Reshaping a nanobody against dynein light chain roadblock

The target is dynein light chain roadblock: MRDLPDNKAEVEETLKRIQSHKGVIGTMVVNAEGIPIRTTLDNSTTVQYAGLLHQLTMKARSTVRDIDPQNDLTFLRIRSKKHEIMVAPDKEYLLIVIQNPCE

The starting nanobody, numbered sequentially along its chain: QVQLQESGGGLVQAGGSLRLSCAASGRISDDTVMGWFRQAPGKEREFVAAVNVSDGSTYNADSVKGRFTISRDNAKNTVSLQMNSLKPEDTAVYYCAAFRLNKEPGEIYVYWGQGTQVTVSS

Computed backbone of the complex, before any changes:
């Protein structure tokens, strides 16, 4: 129950806008506990990525705060040979986008 | 609806082993992912391990990699977590979870068990 967003229509519109951009492979929404709640990818990929990226994001947030306690993480971008993964914290959720690398 | 029942928790000394089991009742779809999360007192629930029910692929959180092994028995609709080389920081309530994808509109439904306590004494 609490894993379902109260603002489902807003989330759906945001995901549609992101998915329309060139190079976007997939998107997902993950809650504060690392549980995926929305996805455009297959279930197995979604659960795996959600768990891994949530843990990485929490560590990145901790690092930003340890460097400057009055700061907070607003955006995390991970570029690899095959993909670019973007994680945007939004309130209690993480918006995650997987896309082709930018050129 | 999916109902999940965990078993196998208990008290064990550091360095010991336990095997958790999770029995699922109800319909299990081909794309179901089952896994384990844990929650220590005063902390948020965290991912431990998961397995894709259809193809058996698995993955683990870094904190348990090399020590915990998740496996499935589709004939019995069960998933097990073999926990070796246990440490006091592994003390937590362990929850079985099942993730189902409703492809339209791309929603994930999560089903939780009641949890089983694992206590690792130093």
């Amino acid at each position: 129950m609490r894993d379902l967003p109260d603002n489902k229509a807003e989330v759906e519109e945001t995901l549609k806008r992101i998915q329309s951009h060139k190079g976007v492979i997939g998107t997902m929404v993950v809650n504060a506990e690392g549980i995926p709640i929305r996805t455009t990818l297959d279930n197995s990929t979604t659960v795996q990525y959600a768990g891994l990226l949530h843990q990485l994001t929490m560590k990145a947030r901790s690092t930003v705060r340890d460097i400057d306690p009055q700061n907070d993480l607003t955006f995390l971008r991970i570029r690899s040979k095959k993909h670019e993964i973007m994680v945007a914290p939004d309130k209690e959720y993480l918006l995650i986008v997987i896309q082709n690398p930018c050129e | 609806q999916v109902q999940l029942q965990e078993s196998g928790g208990g008290l064990v000394q550091a360095g010991g082993s336990l095997r958790l089991s999770c029995a699922a009742s109800g319909r299990i779809s081909d794309d179901t992912v089952m896994g384990w999360f844990r929650q220590a007192p005063g902390k948020e629930r965290e991912f431990v391990a998961a397995v894709n029910v259809s193809d058996g692929s698995t993955y683990n959180a870094d904190s348990v990699k090399g020590r915990f092994t998740i496996s499935r028995d589709n004939a019995k609709n069960t998933v097990s977590l073999q926990m070796n080389s246990l440490k006091p920081e592994d003390t937590a309530v362990y929850y079985c979870a099942a993730f189902r994808l409703n492809k339209e509109p791309g929603e994930i439904y999560v089903y939780w068990g009641q949890g089983t306590q694992v206590t690792v004494s130093s």

All structures and binding effects here come from computation, and none is an experimental finding.

How does a variant with S57L and G106R stack up against the starting design? The binder's Ser57, in CDR2, grazes the target's Ser44, while Gly106, in CDR3, makes backbone hydrogen bonds with the target's Arg38 and Thr39. Predicted binding is roughly level, so the start remains the running best. Leu57 finds no lasting partner. Arg106 hydrogen-bonds to the target backbone at Thr39 and Leu41 and rests against Thr40, but the binder's Pro105 loses its bond to Arg38, so gains and losses may cancel.

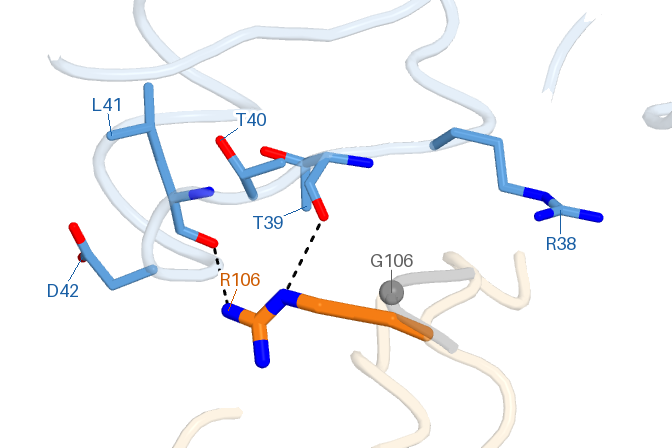
G106R near the target's Arg38, Thr39 and Leu41, with the old side chain gray, the new one orange and target residues blue. Each close-up shows one of several predicted models, with close polar atoms joined by dashes; the description keeps to bonds found in a majority of the models.

Do S57K and P105V tighten binding, replacing that same serine and the CDR3 proline whose backbone bonds to the target's Arg38? No, predicted binding is essentially unchanged, and neither is kept. Lys57 makes no stable contact, and Val105 preserves the bond, which needs no particular side chain.

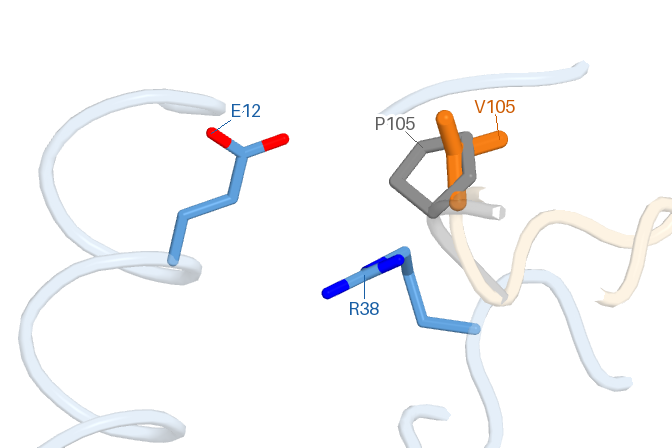
P105V beside the target's Glu12 and Arg38.

If P105L and E107K are made, does binding suffer? Besides the proline, this round replaces CDR3's Glu107, which forms a salt bridge with the target's Lys8 and lies against Arg38. No, binding is predicted to improve, and the pair becomes the running best. Leu105 has no consistent contact, and Lys107 gives up the salt bridge while staying against Arg38, positive charge beside positive charge. The contacts do not explain this gain.

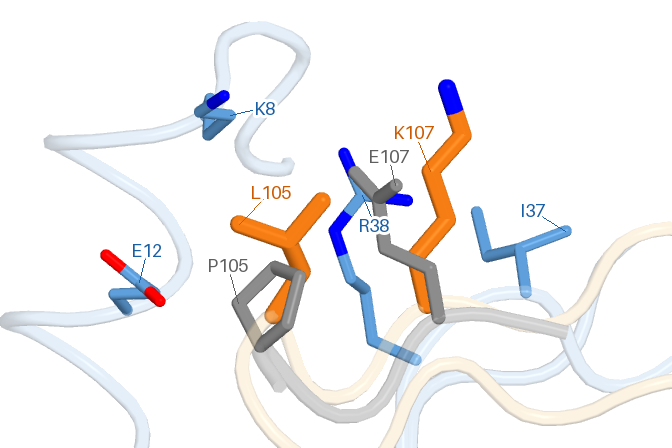
P105L and E107K with the target's Lys8, Glu12 and Arg38.

How do L105E and K107R compare, swapping out the loosely placed leucine and the lysine beside the target's Arg38? They come out roughly level in the prediction and are dropped. Glu105 only brushes Arg38, while Arg107 adds contact with the target's Leu4 but keeps the like-charge pairing. The local chemistry probably changes too little to matter.

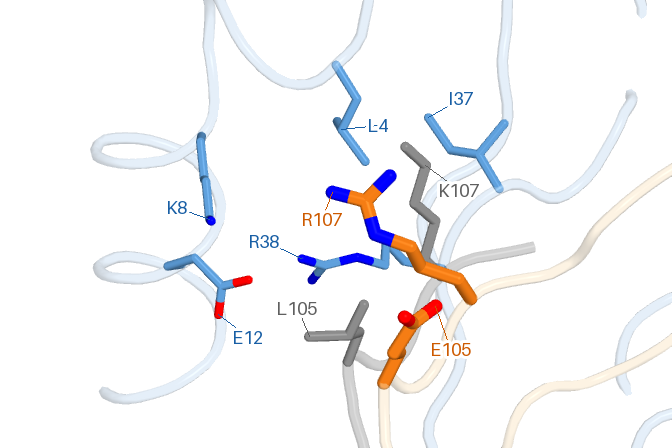
L105E and K107R near the target's Leu4 and Arg38.

Do L101Y and I108Y, both in CDR3, give a tighter grip? Leu101 sits against the target's Thr39, Asp42 and Asn43. Ile108 touches the target's Pro36, Ile37, Thr39 and Thr46, and pairs backbone to backbone with Ile37. No, modelled binding is weaker, and the running best stands. The tyrosines add hydrogen bonds, from position 101 to the Thr39 backbone and from 108 to Asn43. However, the backbone pairings of 108 with Ile37 and of the binder's Gly106 with Thr39 both disappear. The rings may push the loop off the target's strand.

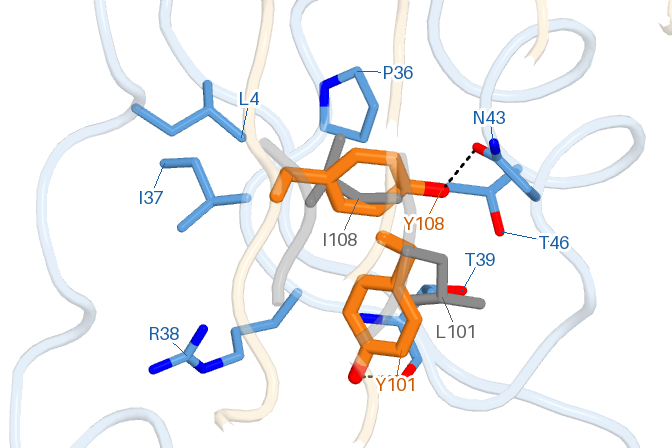
L101Y and I108Y around the target's Ile37, Thr39 and Asn43.

Would D31P and F99L cost any binding? Asp31 in CDR1 and Phe99 in CDR3 each make a backbone hydrogen bond to the target's Asn43, and the phenylalanine ring also covers Pro36 and Val47. Yes, the predicted cost is large, and both are discarded. The model cannot place this variant reliably, leaving no contacts to read. Proline could distort CDR1, or leucine could underfill the ring's hydrophobic site.

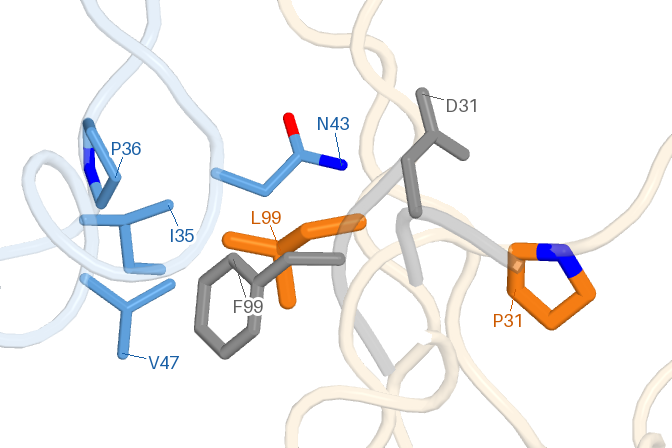
D31P and F99L with the target's Pro36, Asn43 and Val47.

Where do E104I and G106T leave the binder? In CDR3, Glu104 has no regular partner, and Gly106 pairs with the target's Thr39 backbone. The variant is computed to be about level with the running best, which stays. Ile104 skims the target's Lys16, Thr106 keeps the pairing, and the binder's Lys107 comes near the target's Lys8. Position 106 apparently has room for a side chain.

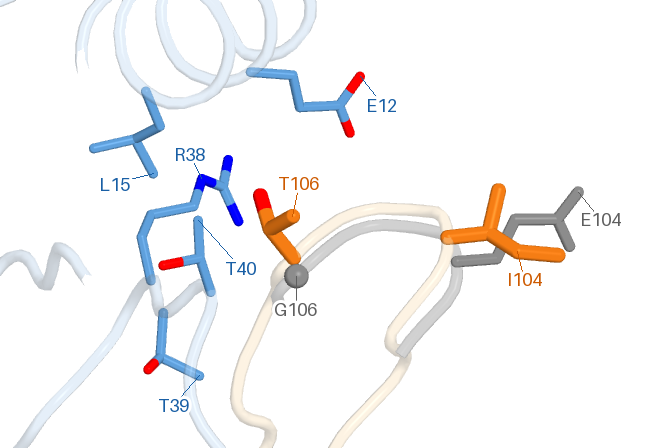
E104I and G106T near the target's Glu12, Leu15 and Thr39.

Does the binder hold more tightly with Y59F and F99M? Tyr59, in CDR2, hydrogen-bonds to the target's Ser44 and leans on Gln48, while Phe99 covers Pro36 and Val47. No, predicted binding weakens, and neither is retained. Phe59 lacks the hydroxyl for the Ser44 bond. Met99 still reaches Val47 and bonds to Asn43 but misses Pro36, and the binder's Val33 loses touch with Ser44. Either replacement could be responsible.

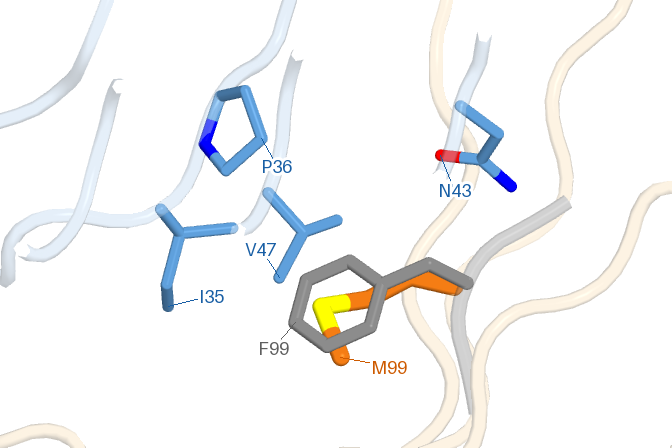
F99M among the target's Ile35, Pro36, Asn43 and Val47.

Does binding suffer under V33T and E104I? Val33, in CDR1, nestles against the target's Asn43, Ser44 and Val47, whereas Glu104 is unengaged. Yes, it is predicted to suffer, so the running best is unchanged. Thr33 retains only Val47, and Ile104 makes no lasting contact. Since E104I appeared earlier in a level variant, the likelier cause is trading a valine methyl for a polar hydroxyl against the target's helix.

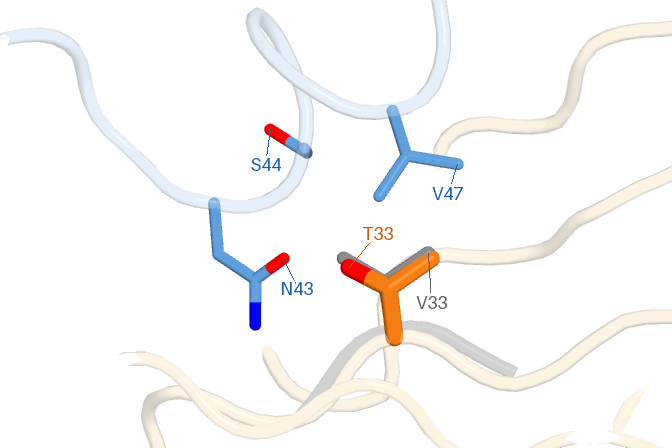
V33T facing the target's Asn43, Ser44 and Val47.

How does a variant with A50G and E104G measure up? Ala50, in CDR2, just reaches the target's Val47, and Glu104 has no stable contact. Modelled binding is about the same, and the pair is set aside. Neither glycine engages the target, suggesting that the original side chains contribute little.

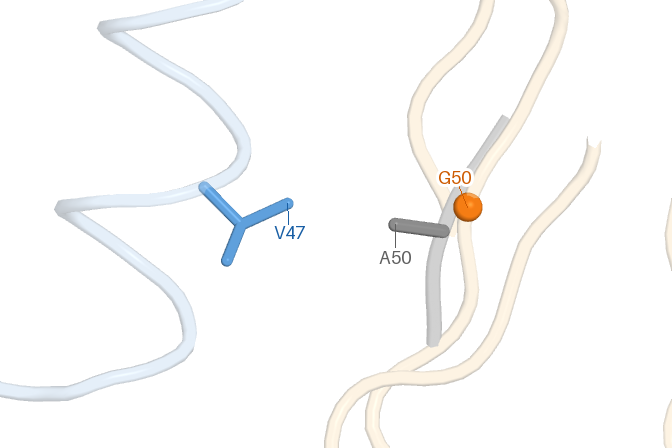
A50G near the target's Val47.

Do F99K and G106A strengthen binding? They replace the ring over the target's Pro36 and Val47 and the glycine paired with Thr39. No, predicted binding is far weaker, with no dependable placement on the target, and both are dropped. Position 106 has already accepted larger residues, so suspicion falls on Lys99, which would bring a charge to a hydrophobic patch.

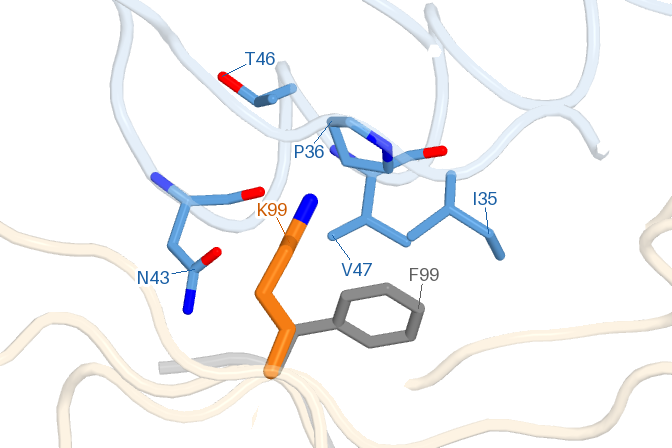
F99K, laid onto the earlier design's pose, with the target's Ile35, Pro36 and Val47.

Is binding harmed by N52S and I108V? Asn52, in CDR2, rests against the target's Ser44, and Ile108 spans Pro36, Ile37, Thr39 and Thr46. No, the prediction improves, making this the running best. Ser52 only skims Ser44. Val108 lets go of Thr39 and Thr46 but keeps Pro36, Ile37 and the backbone pairing, and the binder's framework Arg45 gains a salt bridge with the target's Glu33. Smaller side chains may let the binder settle better, though the credit cannot be divided between them.

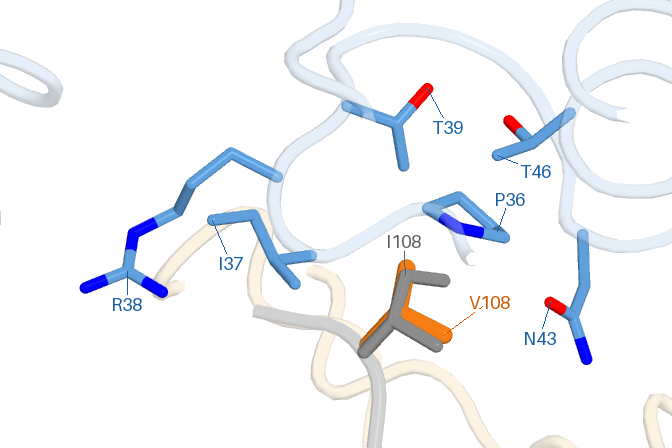
I108V against the target's Pro36, Ile37 and Thr39.

How do L101Q and V108M fare? Leu101 contacts the target's Thr39, Asp42 and Asn43, and Val108 sits on Pro36 and Ile37. They fall behind the running best in predicted binding and are not kept. Gln101 bonds to the target's Leu41 backbone but leaves Asp42 and Asn43, while Met108 stretches to Thr39 and Thr46. As with the tyrosines, a new hydrogen bond and extra bulk may be a poor exchange for a close aliphatic fit.

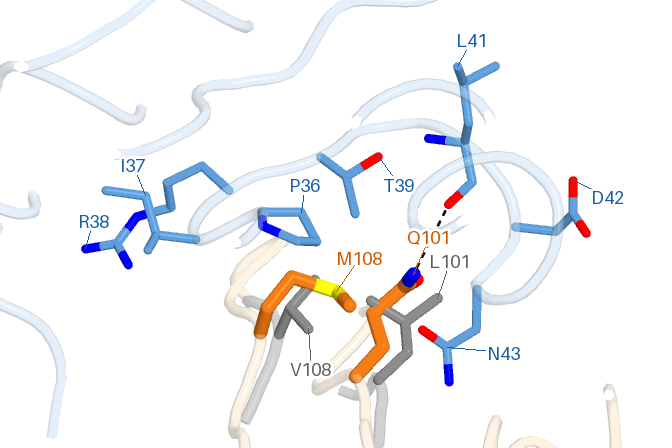
L101Q and V108M with the target's Ile37, Thr39, Leu41 and Asn43.

Is binding tighter with Y59L and K107D? Tyr59 engages the target's Ser44 and Gln48, and Lys107 lies beside the like-charged Arg38. No, it is predicted to be far weaker, and the running best holds. Leu59 touches Gln48 and Leu52 but loses the Ser44 bond, while Asp107 forms salt bridges with the target's Arg2 and Arg38. Losing the tyrosine may outweigh them, though an acid at 107 was also removed in an earlier gain.

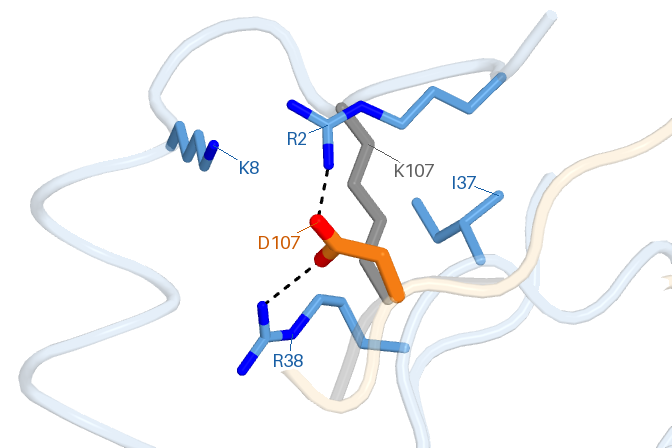
K107D near the target's Arg2, Lys8 and Arg38.

Would F99L and V108F hurt? Both old residues touch the target's Pro36, with Phe99 also on Val47 and Val108 paired with Ile37. Yes, predicted binding drops sharply, and the variant, which has no trustworthy docked structure, is discarded. Moving the ring from 99 to 108 may leave one site underfilled and the other crowded.

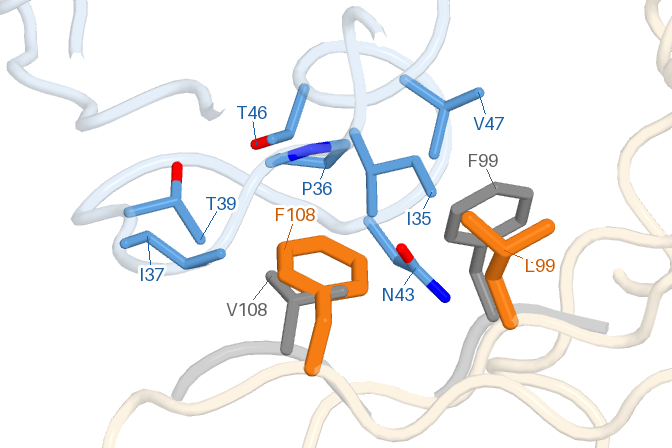
F99L and V108F around the target's Pro36, Ile37 and Val47.

How do Y59R and L105N compare with the running best? Tyr59 bonds to the target's Ser44 and leans on Gln48, while Leu105 now brushes Arg38. They trail it in the prediction and are left out. Arg59 keeps only Gln48, Asn105 still brushes Arg38, and the binder's Arg45 no longer lies against the target's Glu33. Position 105 has been tolerant, so the missing tyrosine is the likelier cause.

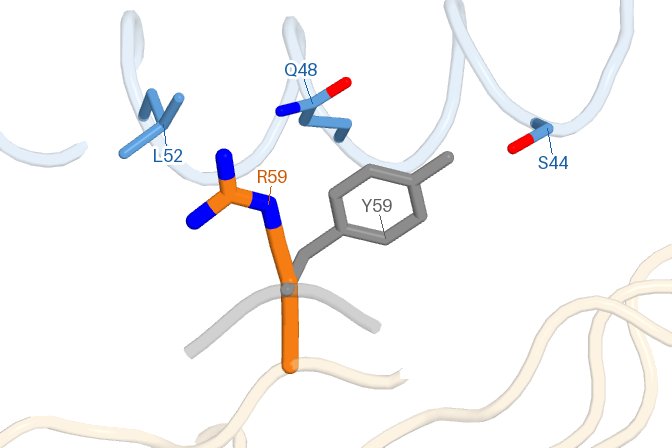
Y59R beside the target's Ser44, Gln48 and Leu52.

Do G106M and V110S make a tighter binder? In CDR3, Gly106 offers only its backbone to the target's Thr39, and Val110 grazes Ile35. Yes, modelled binding is tighter, and this becomes the running best. Met106 keeps the pairing and extends to the target's helix at Glu12, Leu15 and Lys16, while Ser110 still grazes Ile35. The binder's Leu105 gains a backbone bond to Arg38, although its Arg45 salt bridge and Tyr59 hydrogen bond are lost. The long, nonpolar methionine plausibly drives the gain by covering new surface, but it is not tested alone.

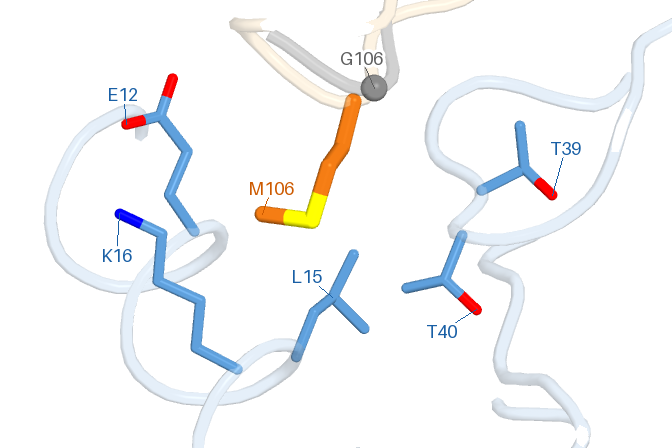
G106M with the target's Glu12, Leu15, Lys16 and Thr39.

If Y59K and Y109W are made, does binding suffer? Tyr59 now contacts only the target's Gln48, and Tyr109, in CDR3, lightly touches Met1. Yes, the predicted loss is large, and neither is adopted. Lys59 touches Ser44 and hydrogen-bonds to Gln48, while Trp109 finds no stable partner. The binder's framework also shifts: Phe37 leaves the target's Ile35, Arg45 leaves Glu33, and Phe47 moves from Gly51 to Val47. That hints at a less favorable seating of the whole nanobody.

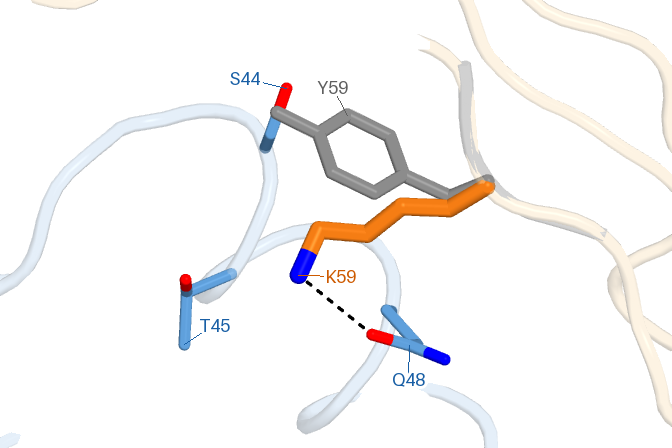
Y59K near the target's Ser44, Thr45 and Gln48, with the old binder laid onto the new pose.

The best design overall carries N52S, P105L, G106M, E107K, I108V and V110S. It is predicted to bind far better than the start, with a confidently modelled interface.

Its sequence is: QVQLQESGGGLVQAGGSLRLSCAASGRISDDTVMGWFRQAPGKEREFVAAVSVSDGSTYNADSVKGRFTISRDNAKNTVSLQMNSLKPEDTAVYYCAAFRLNKELMKVYSYWGQGTQVTVSS

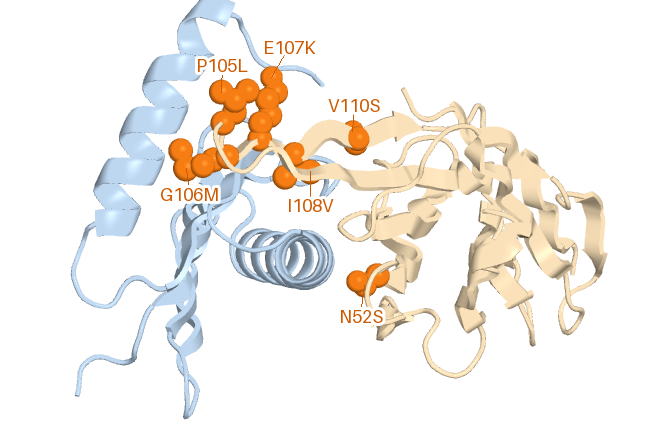
The final complex, with the target pale blue, the binder pale orange and side chains that differ from the start as orange spheres.

The predictions favor a CDR3 that lies along the target's Ile37 to Thr39 strand, held by backbone bonds from binder positions 105, 106 and 108. They favor a compact branched residue at 108, leucine at 101, and a long nonpolar side chain at 106 reaching toward the target's Leu15. The binder's Phe99 and Val33 cover the target's surface around Pro36, Asn43 and Val47, Tyr59 meets Gln48, and the framework's Phe37 and Trp112 cover Ile35. Binder positions 57, 104 and 105 appear tolerant.

Because replacements come in pairs, these preferences are inferences. Still, every variant that replaces the binder's Phe99, Tyr59 or Leu101, enlarges 108, or makes 33 polar is predicted to bind worse. The predictions argue against giving up close packing or backbone pairing for extra side-chain hydrogen bonds, and they do not reward an acid at 107 despite the target's nearby positive charges.